A tyrosine stood at one end of the binding site, close to a lysine and just ahead of a long helical stretch rich in leucine, methionine and alanine. The site belonged to a zincin-like metallopeptidase domain-containing protein from Paenibacillus, the target of an 80-residue minibinder. Every structure and binding outcome here was computed, and nothing was measured.

The target sequence: MQSKRQELTFHHDPIAAAEAIINGYVGGPPTSFASGRAFYRPSTDSISVPPLQDYPKAEDYYNVRFHEMTHSTGHCKRLNRPGIEQFGEFGDYNYTKEELIAEMGAAMLCALSHFLLRKSRLFYFMG

The starting binder: MKKFSKKDFREIKEEGKKIMELILKEILKSGDPDDFDVGDLLEFRNNWSEDFIEKFLKKVFKKLLKKKKKKKKKKKKKKK

Backbone model:
């Protein structure tokens, strides 16, 4: 059952540079789309994020996508970071360090997306 | 709980480089070549590690100082 009262939706065109980065990460985990919390699950090597239309701002959707992508780089088959467990028993230090890494990675990938958009000469010269 | 040292920030910086290299390597190997100019990707890689990391770490440090002021009460409660 869908309910307008439960979830508002917003129309956004996908941001091509951001989508290209996400799709170019072909060695990454599968992503599913479900409302609620975004997360990376190390045990299954999978990402869940709310779909684009759940976000009032498209920028927030891509920031969330890149945040979870950054967590996924820590999986043992990739970079094997010790702090990848977000709610582990010894968690505060390792969790906080892992979240700082995820914030840095999200900012970095957002910067890459912006850089690639600026290099699109057609958009700059069509104006 | 344990606060971050200079060593921790160096490790975060180095991890950022590894993350960028991993993702760029995947894009270059398996991404759609019509989506990316290889020269643009290499230019970004060369530029981001110096200026971007320094600016990011400066912002993170300022945020941690702000959180540290607000966490005085939480630190007392978490003393177990």
């Amino acid at each position: 059952m869908q309910s307008k009262r439960q979830e508002l939706t917003f129309h956004h065109d996908p941001i091509a540079a951001a989508e290209a980065i996400i799709n170019g990460y072909v060695g990454g985990p599968p992503t599913s789309f479900a409302s609620g919390r975004a997360f990376y699950r190390p045990s299954t090597d999978s990402i869940s994020v709310p779909p684009l239309q759940d976000y009032p701002k498209a920028e927030d959707y891509y920031n969330v996508r890149f945040h979870e992508m950054t967590h996924s780089t820590g999986h043992c088959k990739r970079l094997n970071r010790p702090g990848i467990e977000q709610f582990g028993e010894f968690g505060d230090y390792n969790y906080t360090k892992e979240e700082l890494i995820a914030e840095m990675g999200a900012a970095m990938l957002c910067a890459l997306s912006h850089f690639l958009l600026r290099k699109s000469r057609l958009f700059y010269f069509m104006g | 709980m344990k606060k971050f040292s200079k060593k921790d920030f160096r490790e975060i910086k180095e991890e950022g480089k590894k993350i960028m290299e991993l993702i760029l390597k995947e894009i270059l190997k398996s991404g759609d070549p019509d989506d990316f100019d290889v020269g643009d990707l290499l230019e970004f890689r060369n530029n981001w590690s110096e200026d971007f990391i320094e600016k990011f770490l400066k912002k993170v440090f300022k945020k941690l100082l702000k959180k540290k002021k607000k966490k005085k009460k939480k630190k007392k409660k978490k003393k177990k």

The binder had three helices. The first ran from the target's Y93 and K97 across to its Y25, the second lay by target F115 and L116, and the third returned along target A111, A107 and L100. Each mutant was built on the current lead, the best design up to that point, and compared with it.

The first mutant was I12L+K18E, both in the first helix. I12 had rested on the target's K97, L100, I101 and M104, and K18 on its L79. Predicted binding came out about even, so the starting design stayed. L12 lost M104, E18 still met L79, and the binder's D8 and E15 lost their salt bridges. Similar hydrophobic bulk at position 12 seemed to be enough.

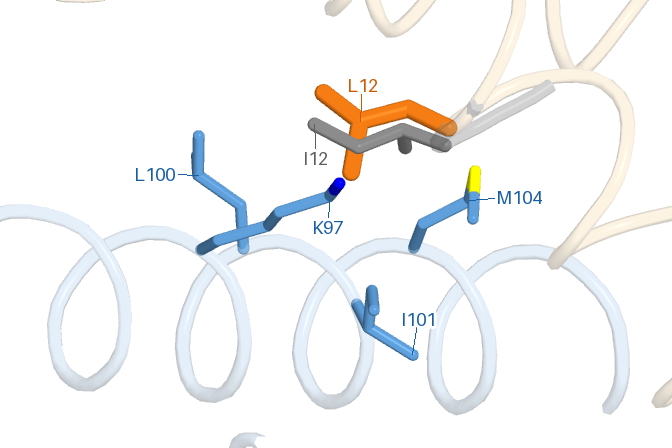
I12L beside target K97, L100, I101 and M104, with the old side chain gray, the new one orange and the target's residues blue. These views use one predicted model apiece and draw its polar contacts as dashes; the text counts only contacts that most of the models share.

In D35Y+E43S, loop residue D35 had touched target A20, while second-helix E43 had lain against target F115 and paired with K119. This binder was predicted to stick about as well as the current lead, and was not kept. Y35 added target A17, and S43 made no lasting contact. The binder's D40 took up a salt bridge with K119, perhaps covering for the missing glutamate.

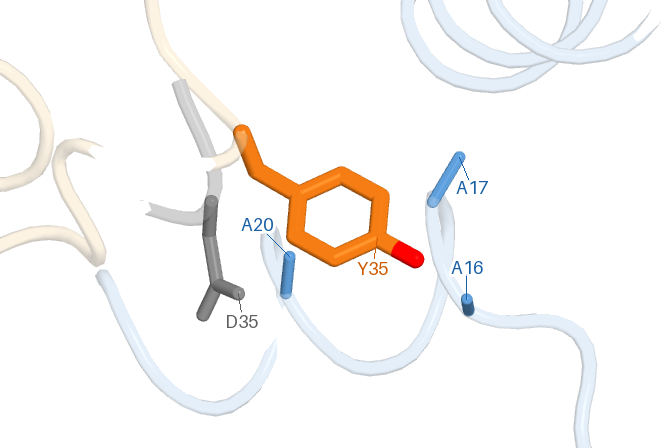
D35Y with target A16, A17 and A20.

L22N+S30T+D35Q changed first-helix residues that had met target Y25 and L79 (L22) and V26 (S30), along with the loop contact to A20. In the prediction, it may well bind less tightly than the current lead. T30 gained a hydrogen bond to the backbone of target G24, but N22 only grazed Y25 and Q35 hardly reached A20. A polar amide was probably a poor substitute for leucine between two greasy side chains.

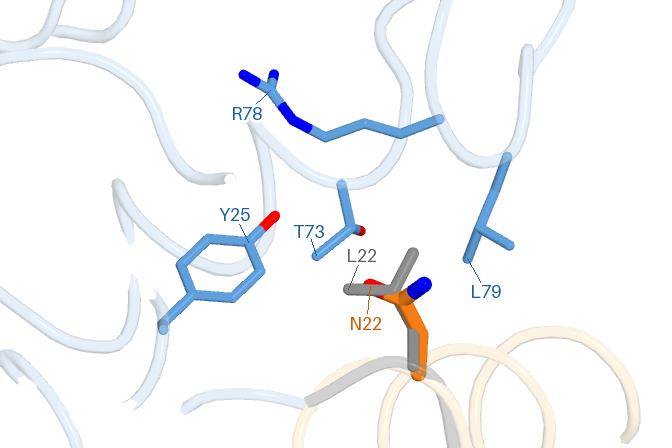
L22N with target Y25, T73, R78 and L79.

F4H+F44L replaced two phenylalanines. F4, in the opening loop, had nestled among the target's Y93, T96, K97 and L100, and F44, in the second helix, had covered its A111, L112 and F115. Modelling placed the mutant below the current lead. H4 kept only L100, L44 lost A111, and the hydrogen bond from binder D8 to target Y93 disappeared. Less hydrophobic cover at either patch could explain the drop.

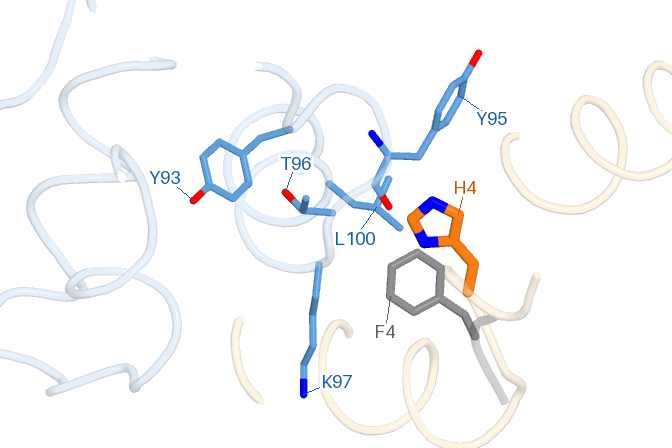
F4H with target Y93, Y95, T96, K97 and L100.

F56M+K67R lay in the third helix, where F56 had touched target A107 and K67 had no steady partner. The predicted advantage went to the mutant, which became the current lead. M56 spread over the target's M104, A107 and M108, and R67 formed a salt bridge with its E103. Flexible methionine may have followed this surface better than a rigid ring, and arginine's broad charged tip suits a carboxylate. Either could have driven the gain.

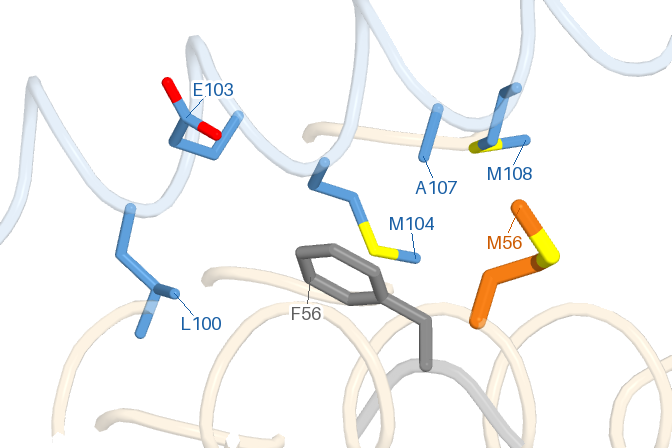
F56M with target L100, E103, M104, A107 and M108.

In E26Y+L57I+V60I, first-helix E26 had met target Y25 and hydrogen-bonded to the backbone of G27. In the third helix, L57 had touched target L100 and M104, and V60 those residues plus E103. The mutant was expected to hold on less well than the current lead. Y26 lost the hydrogen bond, I57 lost L100, and I60 found no new partners. Those losses, or crowding at position 60, may have been the cost.

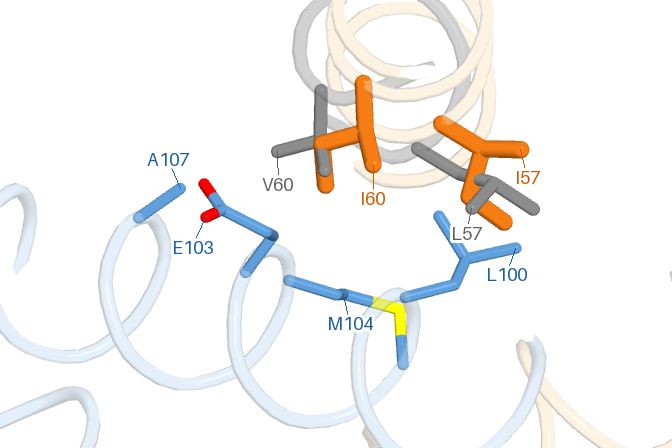
V60I and L57I with target L100, E103, M104 and A107.

F4L+I19D altered F4, then against target T96, K97 and L100, and first-helix I19, which had rested on target T70 and T73. This variant was predicted to bind far less tightly than the current lead. The whole binder shifted: D19 paired with target K97 and touched I101, while L4 met Y93 and T96. A charge was likely unwelcome against the threonines, and its new pairing may have pulled the helix out of register.

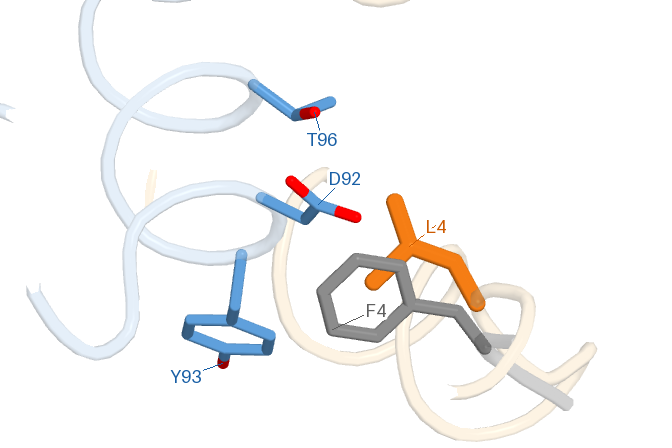
F4L with target D92, Y93 and T96, the old binder laid onto the new pose.

E15D+F36L+K68Y was spread across the binder. First-helix E15 had touched target I101 and formed a salt bridge with R81, loop residue F36 had met target A20, I21 and L116, and third-helix K68 had no stable contact. The calculations put it above the current lead, and all three mutations were carried forward. Yet D15 lost the salt bridge, L36 lost I21, and Y68 found no partner. Binder I53 did gain target M108, but the contacts did not really explain the improvement.

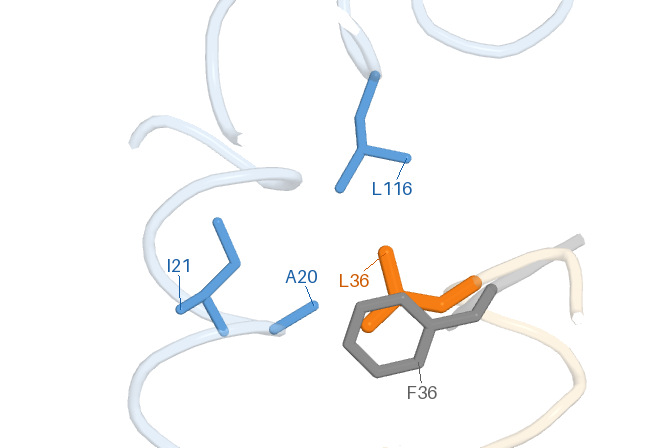
F36L with target A20, I21 and L116.

In F4L+D8Y+D40E, F4 had again been on target T96, K97 and L100. First-helix D8 had formed a salt bridge with K97, and second-helix D40 had touched target K119. The computed comparison favored the current lead by a wide margin. L4 lost its hold on the target, Y8 lay against K97 and L100, and E40 stayed on K119. The bulky tyrosine may have taken the space that position 4 used, while also removing a charge pair.

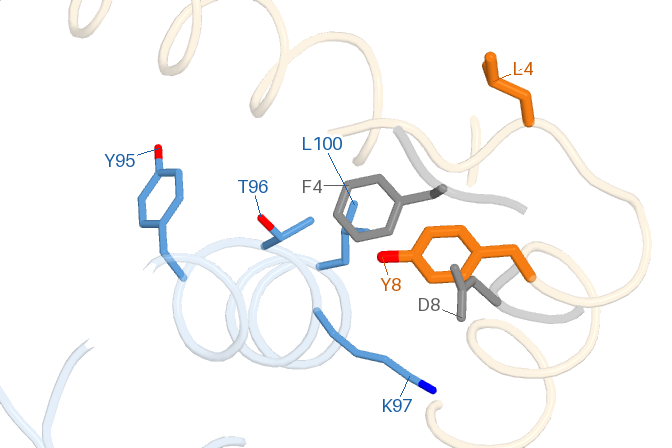
D8Y and F4L with target Y95, T96, K97 and L100.

E11R+K17R put two arginines in the first helix, where E11 had paired with target K97 and K17 had brushed target M108. This binder was predicted to stick less well than the current lead. R11 only skimmed target P82, and R17 had no steady contact. Turning an acid into a base beside a lysine probably exchanged attraction for repulsion.

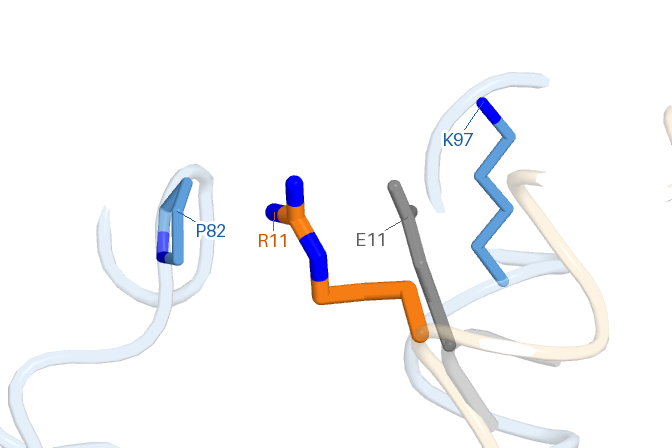
E11R with target P82 and K97.

D8H+M20V, in the same helix, changed the other acid paired with target K97 and a methionine lying on target M108, L109 and L112. By prediction it may well bind as tightly as the current lead, which stayed in place. H8 scarcely met K97, and the shorter V20 kept M108 and L109 but not L112. The D8 salt bridge thus looked dispensable, perhaps because binder E11 remained.

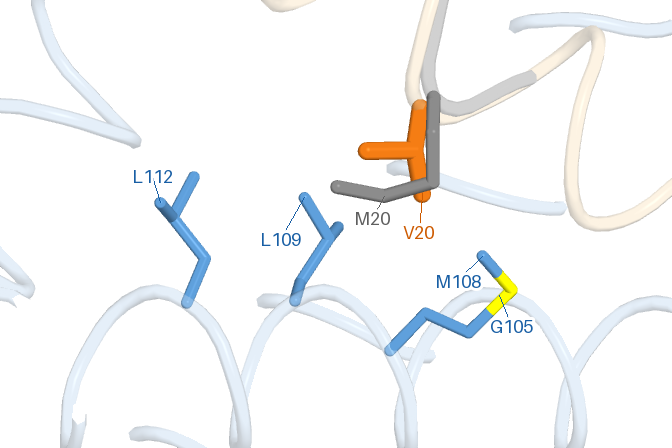
M20V with target G105, M108, L109 and L112.

In K2A+I27L, loop residue K2 had no steady contact, while first-helix I27 had sat on target I21 and G24, with a backbone hydrogen bond to the glycine. Modelling placed the mutant about level with the current lead, and it was set aside. A2 brushed target N94 and Y95, and L27 kept its side-chain partners without the hydrogen bond. Either isomer apparently covered this patch.

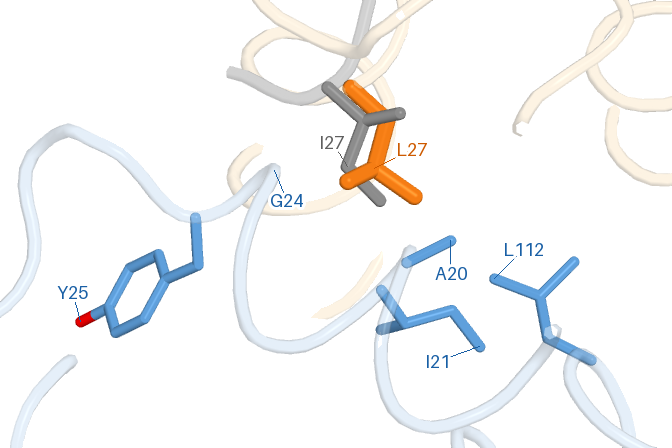
I27L with target A20, I21, G24, Y25 and L112.

D40N+R67K+K71R changed D40, beside target K119, and two third-helix residues: R67, paired with target E103, and K71, which had grazed target D92. The current lead had the predicted advantage. N40 still touched K119, but neither K67 nor R71 held a contact. Lysine at 67 had again failed to pair with E103, which suggested that arginine mattered, although the lost charge at 40 could also have contributed.

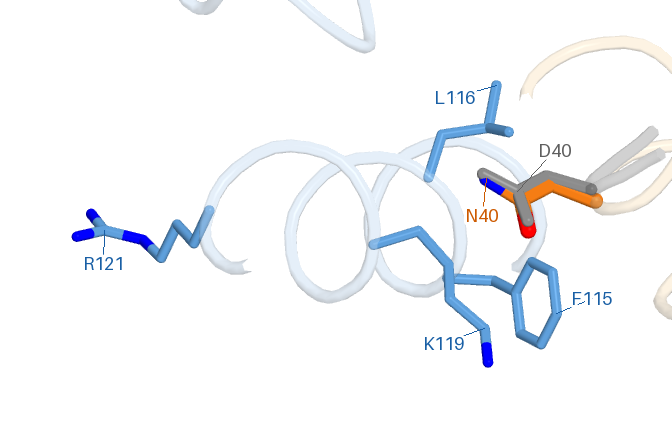
D40N with target F115, L116, K119 and R121.

V60A+K71W also lay in the third helix, where V60 had touched target E103 and M104 and K71 had barely reached D92. This binder was expected to stick better than the current lead, and took its place. A60 kept the same partners, and W71 settled on the target's loop residues E89 and F90. Binder F61 gained target L100, and binder L64 gained F90 and E99. The small alanine may have let the helix lie closer while tryptophan's broad ring extended the interface, but the two were not tested apart.

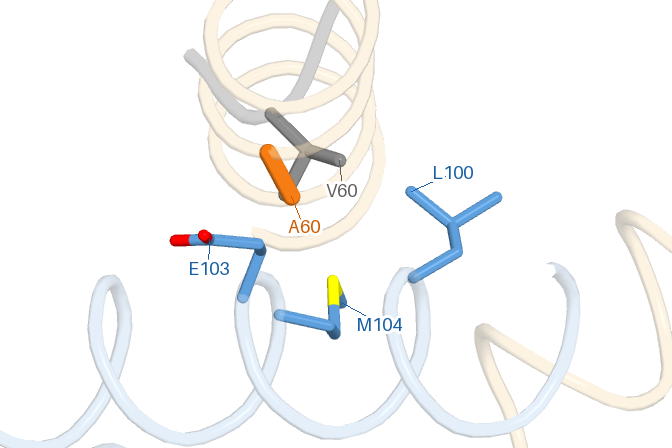
V60A with target L100, E103 and M104.

E11W+G16S+A60N enlarged three residues. E11 had paired with target K97, first-helix G16 had skimmed target M104 and M108, and A60 had rested on E103 and M104. The prediction was for far weaker binding than the current lead. W11 lay across target K97, L100 and I101, while binder F4 lost Y93 and K97. S16 touched M108, and N60 hardly met anything but A107. The tryptophan probably disturbed its neighbors as well as removing a salt bridge, and asparagine may have fitted poorly at 60.

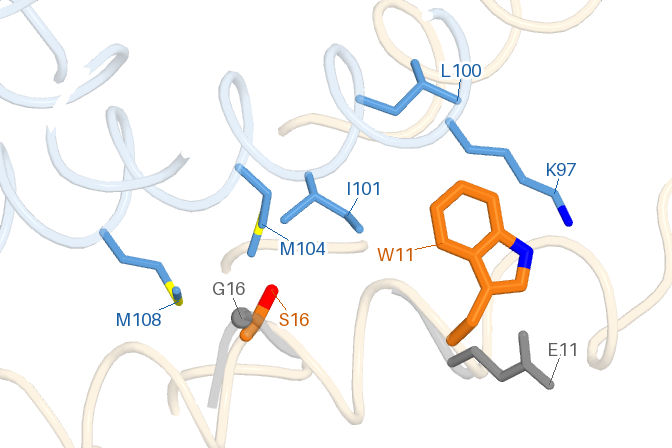
E11W and G16S with target K97, L100, I101, M104 and M108.

F4L+F44Y+M56L changed three hydrophobic contacts: F4 on target Y93, T96, K97 and L100, F44 on target A111, L112 and F115, and M56 on target M104, A107 and M108. The calculations put it roughly level with the current lead, which was retained. L4 kept only Y93 and K97. L56 and Y44 kept their partners, and Y44 added a hydrogen bond to the M108 backbone. Leucine at 4 was therefore not always costly, though that new bond may have offset a loss.

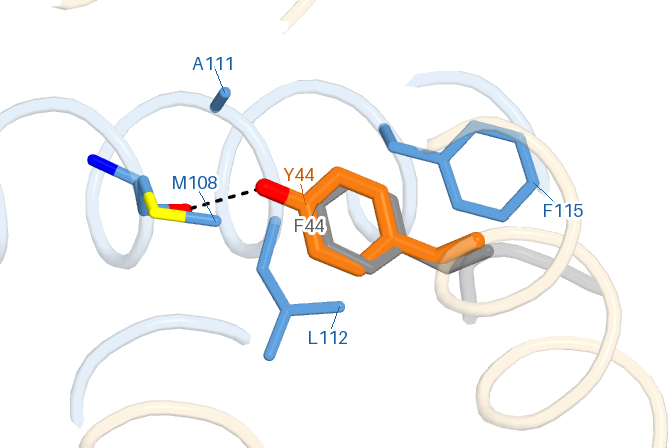
F44Y with target M108, A111, L112 and F115.

F4L+A60F+K63R altered the same F4 contacts, A60 on target E103 and M104, and third-helix K63, which had formed a salt bridge with E103. Predicted binding strongly favored the current lead. L4 lost K97, R63 lost the salt bridge, and F60 added target A107 while binder F52 and M56 lost A111 and M108, respectively. A large ring at 60 may have propped the helix away from the target.

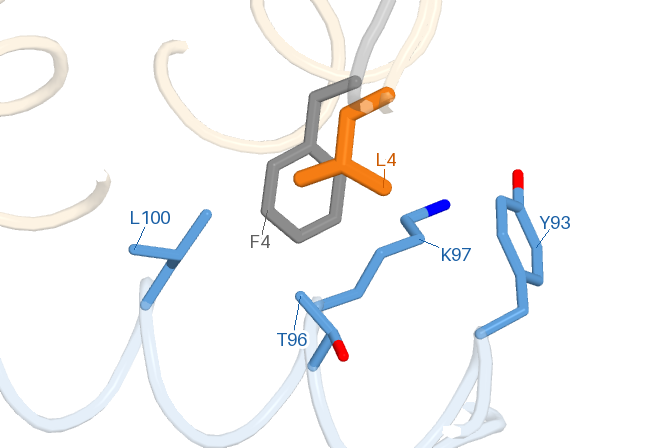
F4L with target Y93, T96, K97 and L100.

The best design overall was the one produced by V60A+K71W, carrying E15D+F36L+F56M+V60A+K67R+K68Y+K71W relative to the start. It was predicted to bind far better than the starting binder, with a confidently modelled interface in which binder Y68 and R67 also met target F90.

Its sequence: MKKFSKKDFREIKEDGKKIMELILKEILKSGDPDDLDVGDLLEFRNNWSEDFIEKMLKKAFKKLLKRYKKWKKKKKKKKK

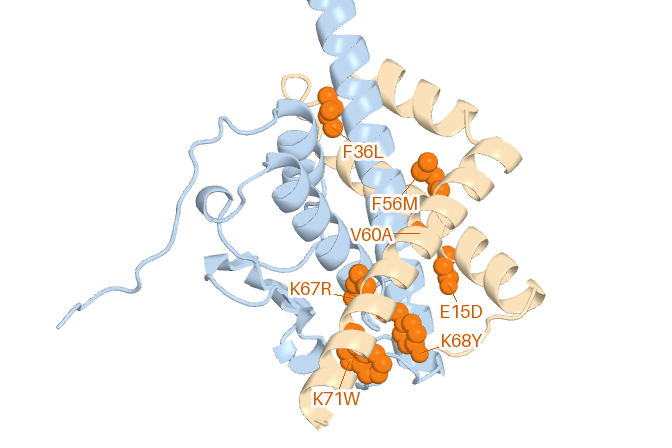
The final complex, with the target pale blue, the binder pale orange and the side chains that differ from the start as orange spheres.

Because mutations always came in groups, the lessons for single positions remained inferences. The predictions favored continuous hydrophobic cover of the target's helix from L100 to L116, with methionine or leucine at binder position 56 and an aromatic ring at 44. They favored nonpolar residues at binder 19 and 22, facing target T70, T73 and L79, and tolerated conservative swaps at 12, 20 and 27. Phenylalanine was the safest choice at binder 4, beside target Y93.

Around that core, the predictions favored an acid at binder 11 for target K97, lysine at 63 and arginine at 67 for target E103, and tryptophan at 71 for target E89 and F90. Binder position 60 did best with alanine. The changes to avoid, going by the mutants that fell behind, were bulk at 60, polar or charged groups at 19 and 22, a positive charge at 11, and large aromatic rings at 8 or 11, crowding target K97 and L100.